Substitutions in a minibinder against a PemK/MazF family toxin

A helical phenylalanine, flanked by aliphatic side chains and an exposed strand edge, marked the binding site on the target, a bacterial PemK/MazF family toxin of a type II toxin-antitoxin system. All structures and outcomes were computed, so each statement about binding is a prediction rather than a measurement.

Target sequence: MITFNKGDVILIPFPFTDLSATKQRPAVIISSDQFNNNHKDIIVMAITSQVPSQIPEDEYLLSSADMKTSGLPRKSVIKLGKVVTMNQSLIIKKLGKIPNNTVTSILNQFNVSIVRHQPVP

Starting binder, 67 residues: KRVVALRLKSMERIRRPGGTEVVRQDIEVVFDDGSRREVELELPADQAPEGDPRAFLETFLRYVGMS

The binder's third strand paired with the target at Gly81 and Val83, while its helix covered target Ile30, Leu107 and Phe110. Each round altered the best design so far, termed the reference. Substitutions were carried forward only where stated.

1. The binder was altered by F31L, and its predicted grip on the target stayed much as it was. Phe31, in the binder's second strand, had rested against target Ser113, whereas leucine made no lasting contact. The ring's contact therefore appeared to contribute little.

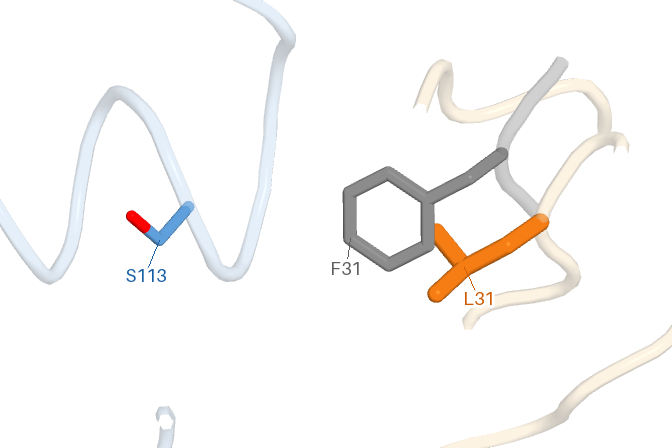
F31L beside target Ser113, with the old side chain gray, the new one orange and target residues blue. Only one of the repeated predictions is pictured each time, with dashes for its possible hydrogen bonds; only those that persist from model to model count as bonds in the text.

2. V64T was equivalent to the reference in predicted binding. Threonine, close to valine in shape, kept this helix position against target Ile30 and Leu107, with its backbone hydrogen bond to target Lys6. Elsewhere, binder Glu42 gained a backbone bond to target Val83, but binder Leu41 and Met66 lost target Phe110 and Asn111, respectively.

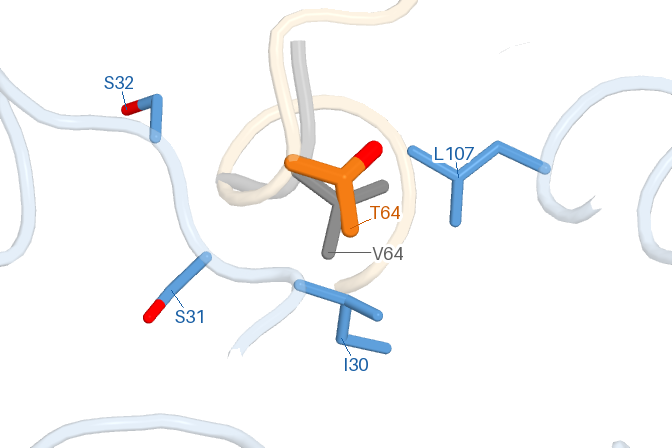
V64T with target Ile30, Ser31, Ser32 and Leu107.

3. With F60Y+L61F, predicted binding came out far weaker. In the binder's helix, Phe60 had nestled among target Ile30, Ile43, Val83 and Phe110, with Leu61 also against Phe110. The variant could not be placed reliably. A buried hydroxyl or a bulkier neighbor might each have disrupted this hydrophobic cluster.

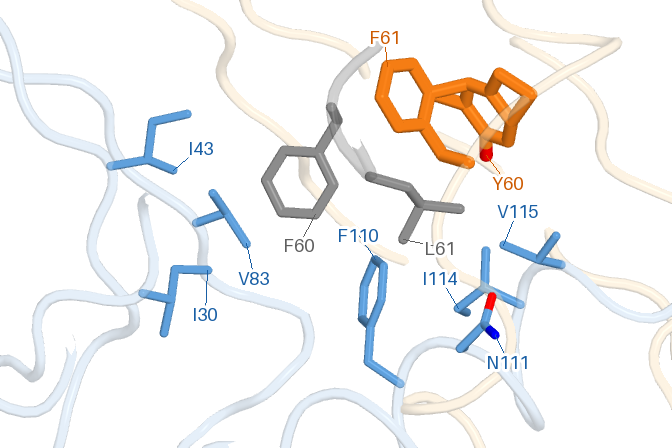
F60Y+L61F laid onto the earlier pose, with target residues including Ile30, Ile43, Val83 and Phe110.

4. K1E probably left the binder holding the target about as tightly. The binder's terminal lysine had only grazed target Glu57, and glutamate found no regular partner, consistent with a peripheral position tolerant of charge reversal.

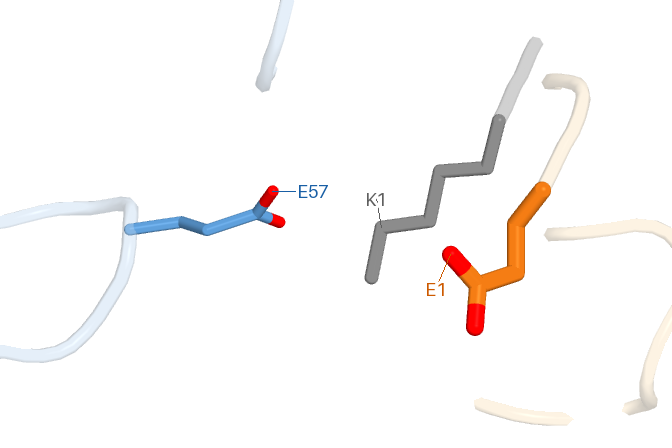
K1E near target Glu57.

5. Modelling of M66K indicated severely impaired binding. Met66, just beyond the binder's helix, had lain along target Leu107, Asn108 and Asn111. No dependable bound arrangement emerged with lysine, whose charge plausibly suited this partly hydrophobic surface poorly despite a similar reach.

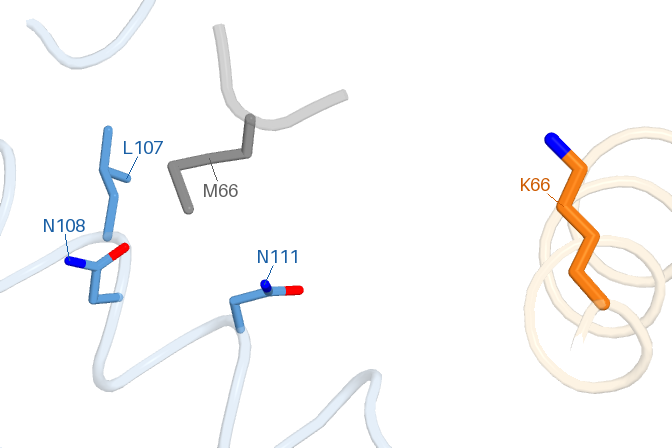
M66K laid onto the earlier pose, with target Leu107, Asn108 and Asn111.

6. The binder was altered by R16I+R54L, which loosened its predicted grip. Arg16, in its first strand, had touched target Phe16 and hydrogen-bonded to the backbone of target Thr85; Arg54, in its helix, had bonded to target His117. Neither aliphatic replacement could supply such bonds, but the variant's placement was uncertain and the two effects were not separated.

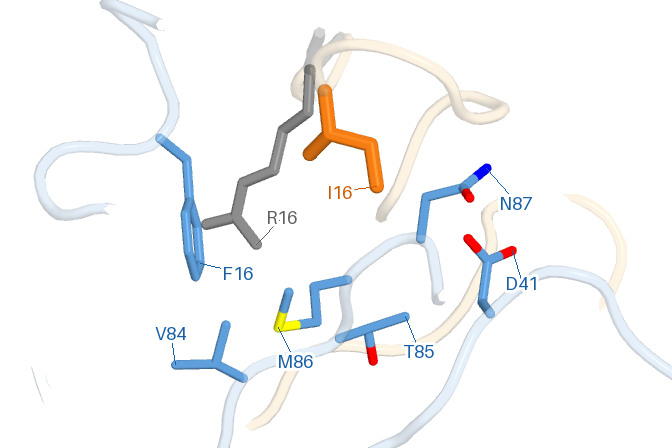
R16I with target residues including Phe16, Asp41 and Thr85.

7. L57I+F60Y was far weaker than the reference in predicted binding, and its position on the target was unresolved. Binder Leu57 had contacted target Phe110 and Val115 from the helix. Tyr60 was shared with round 3, casting suspicion on a hydroxyl in the nonpolar pocket, although it was never tested alone and β-branched isoleucine might also have strained the helix.

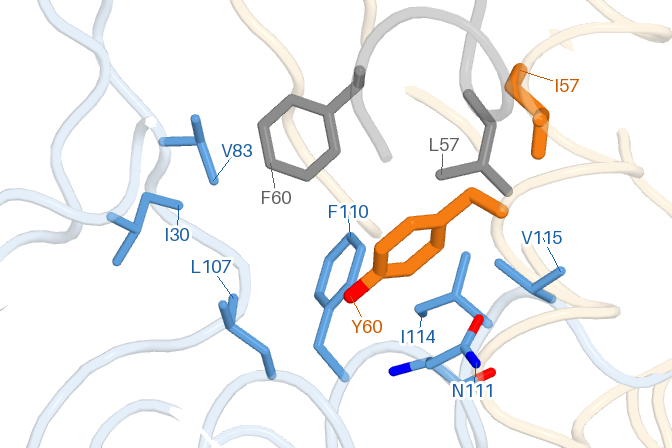
L57I+F60Y laid onto the earlier pose, with target residues including Ile30, Val83, Phe110 and Val115.

8. With Q47L+V64T, predicted binding came out stronger, and this design became the reference. Gln47, in a binder loop, had only brushed target His39; leucine settled against both that ring and target Phe35. Thr64 reproduced the contact changes of round 2, where it had been neutral, so the gain probably arose from the nonpolar cover supplied by Leu47.

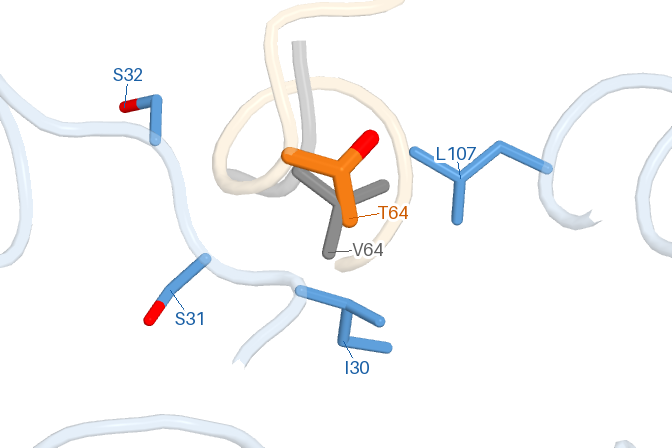
V64T in the double variant, with target Ile30, Ser31, Ser32 and Leu107.

9. A5E+L41I probably left the binder attached more tightly, and both substitutions were carried forward. In the binder's third strand, Leu41 had contacted target Val83, whereas isoleucine also reached target Phe110. Glu5, in the first strand, lost alanine's marginal contact with target His117, and binder Arg37 gained a salt bridge to target Glu57. Better hydrophobic filling by Ile41 was a plausible cause, though neither substitution was isolated.

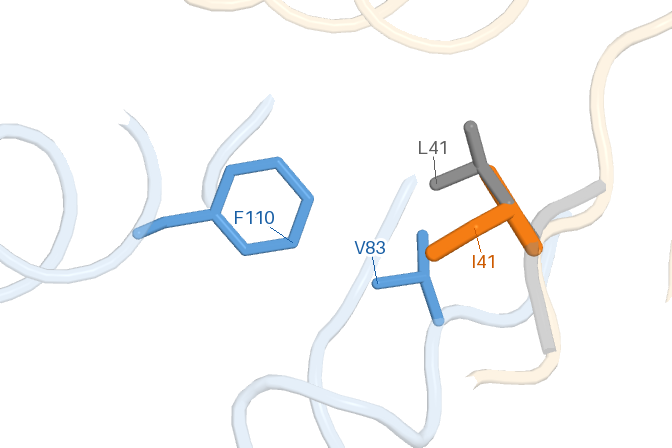
L41I with target Val83 and Phe110.

10. Modelling of R2T+E42A indicated greatly impaired binding. Binder loop position 2 went from no stable contact to skimming target Gln118. In the third strand, Ala42 kept the backbone bonds but lost glutamate's contact with target Val84 and its side-chain bond to the backbone of target Thr85. Binder Arg16 left target Phe16 and Thr85 for target Asp41, which lost its hydrogen bond with binder Thr20. These losses pointed toward position 42.

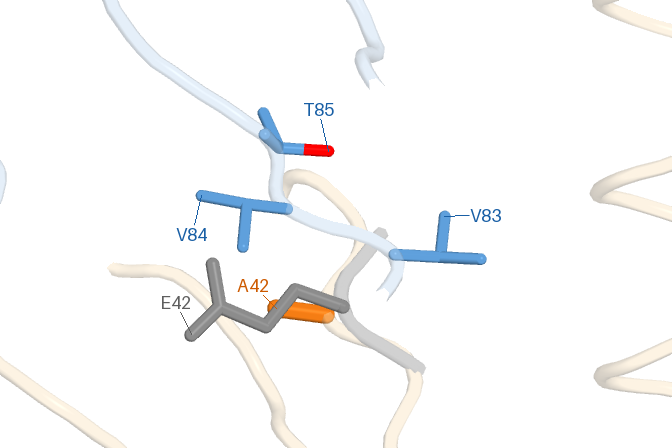
E42A with target Val83, Val84 and Thr85.

11. The binder was altered by V29A+E40D, with little change in its predicted grip. Position 29, in its second strand, met target Ile114 only lightly as either residue. In the third strand, the shorter Asp40 preserved both the salt bridge to target Lys82 and the backbone pairing with target Gly81 and Val83.

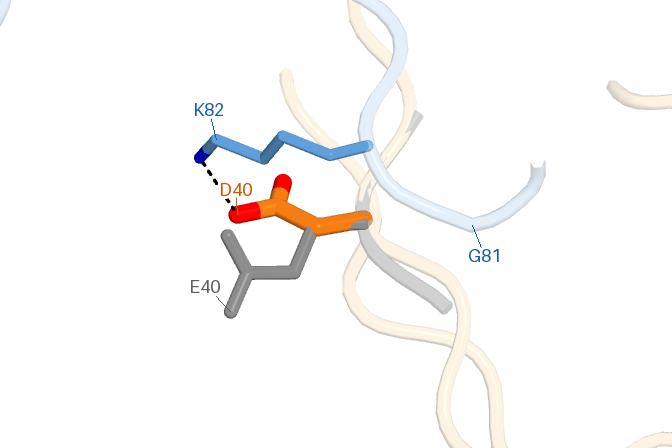
E40D in the variant with V29A, beside target Gly81 and Lys82.

12. E40D+E58Q was equivalent to the reference in predicted binding. Binder Asp40 again maintained the strand pairing and salt bridge. In the binder's helix, Gln58 gave up only a faint contact with target Val115, suggesting that the charge there mattered little.

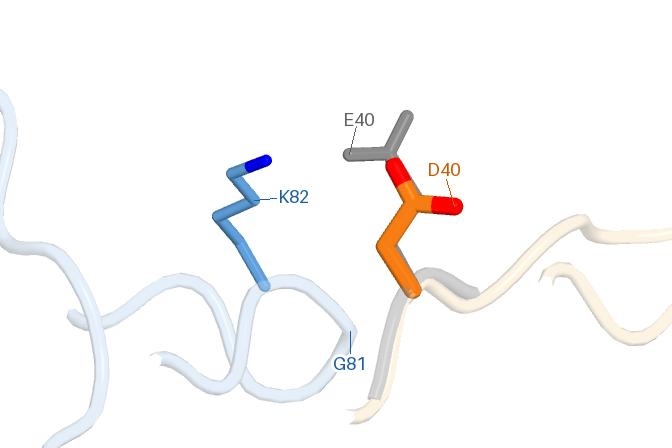
E40D in the variant with E58Q, beside target Gly81 and Lys82.

13. With E42V, predicted binding came out far weaker. Valine retained backbone pairing and contact with target Val84, but could not replace the side-chain bond to the backbone of target Thr85. Binder Arg16 and Thr20 lost the same contacts as in round 10. This single substitution suggested that Glu42 organized a polar network that nonpolar contact could not sustain.

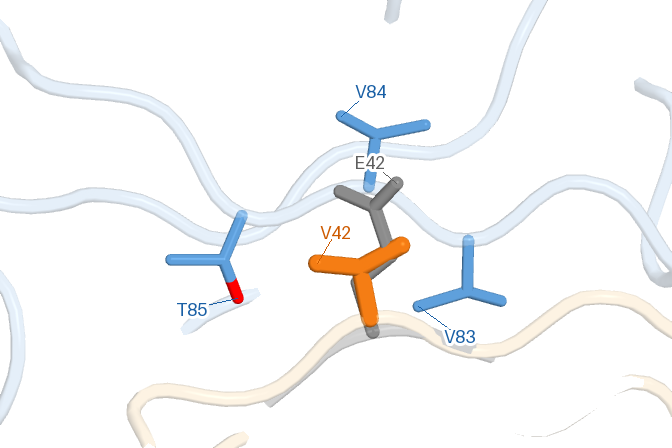
E42V with target Val83, Val84 and Thr85.

14. V3Y+L47F probably left the binder holding the target much less tightly. In the binder's loops, Val3 had rested on target Ile114, and Leu47 on target Phe35 and His39. No trustworthy complex was obtained. Either aromatic ring might have been too bulky, but their effects could not be distinguished.

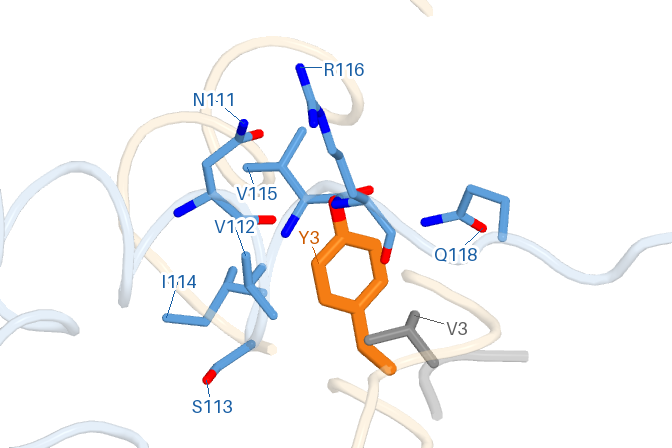
V3Y from the double variant laid onto the earlier pose, with target residues including Ile114, Arg116 and Gln118.

15. Modelling of F31Y indicated improved binding, and the variant became the reference. Binder Phe31 had by then only skirted target Glu57 and Ser113; tyrosine hydrogen-bonded to the Ser113 backbone. Binder Lys1 and Val29 closed onto target Glu57 and Ile114, respectively, while binder Arg37 lost its bridge to Glu57. The hydroxyl apparently supplied an anchor that neither phenylalanine nor the leucine of round 1 could offer.

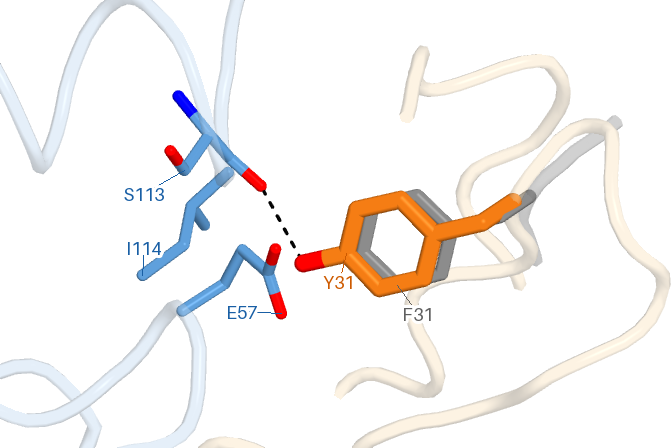
F31Y with target Glu57, Ser113 and Ile114.

16. The binder was altered by G19Q, and its predicted grip was essentially unchanged. Gly19, in its second strand, had lain at the fringe of target Lys40. Glutamine bonded to the backbone of target Asn87 and touched target Leu90, while binder Thr20 lost its packing against target Asp41. The gains and loss may have cancelled.

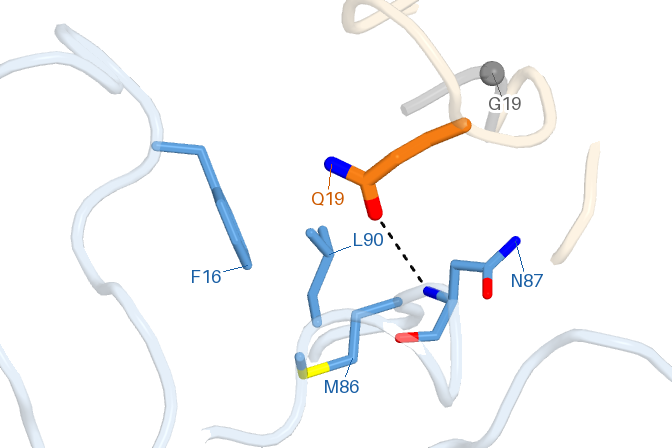
G19Q with target Phe16, Met86, Asn87 and Leu90.

17. E40M was equivalent to the reference in predicted binding. Methionine gave up the salt bridge to target Lys82 but kept the backbone bonds to target Gly81 and Val83, and binder Leu57 gained contact with target Ile114. Together with the aspartate variants, this suggested that position 40 contributed mainly through its backbone.

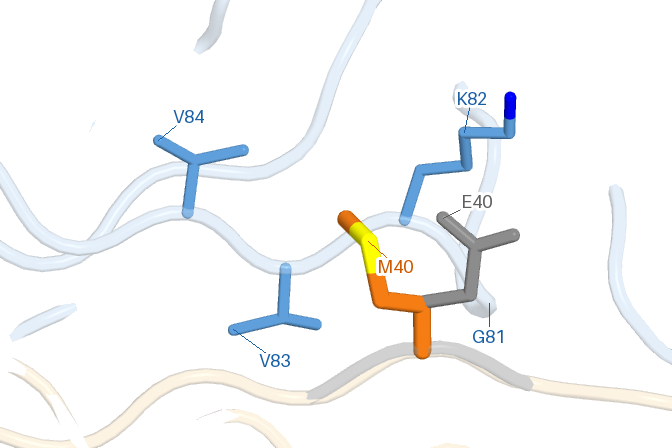
E40M with target Gly81, Lys82, Val83 and Val84.

The best design overall was that of round 15, carrying A5E+F31Y+L41I+Q47L+V64T. It was predicted to bind far better than the starting binder, with a confidently modelled interface.

Final sequence: KRVVELRLKSMERIRRPGGTEVVRQDIEVVYDDGSRREVEIELPADLAPEGDPRAFLETFLRYTGMS

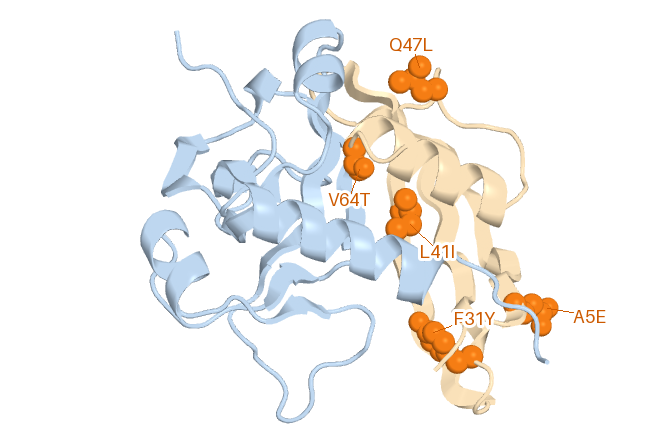
The final complex, with the target pale blue, the binder pale orange and side chains differing from the start as orange spheres.

The predictions favored a binder that covered target Phe110 and its neighbors with closely fitting nonpolar side chains: Ile41, Leu57, Phe60 and Leu61. At the margins they favored binder Met66 against target Leu107, and binder Leu47 against target Phe35 and His39. Binder positions 40 and 42 supplied backbone pairing to the target strand. Position 40 accepted acidic or nonpolar side chains, whereas position 42 was best left as glutamate, bonded to the backbone of target Thr85 with binder Arg16 alongside. Tyrosine was preferred at binder position 31, where its hydroxyl could reach the backbone of target Ser113.

The predictions disfavored lysine at binder position 66 and small nonpolar residues at 42. On the evidence of paired substitutions only, they also argued against tyrosine at 60, replacing both Arg16 and Arg54 with aliphatic residues, and placing aromatic rings at both 3 and 47.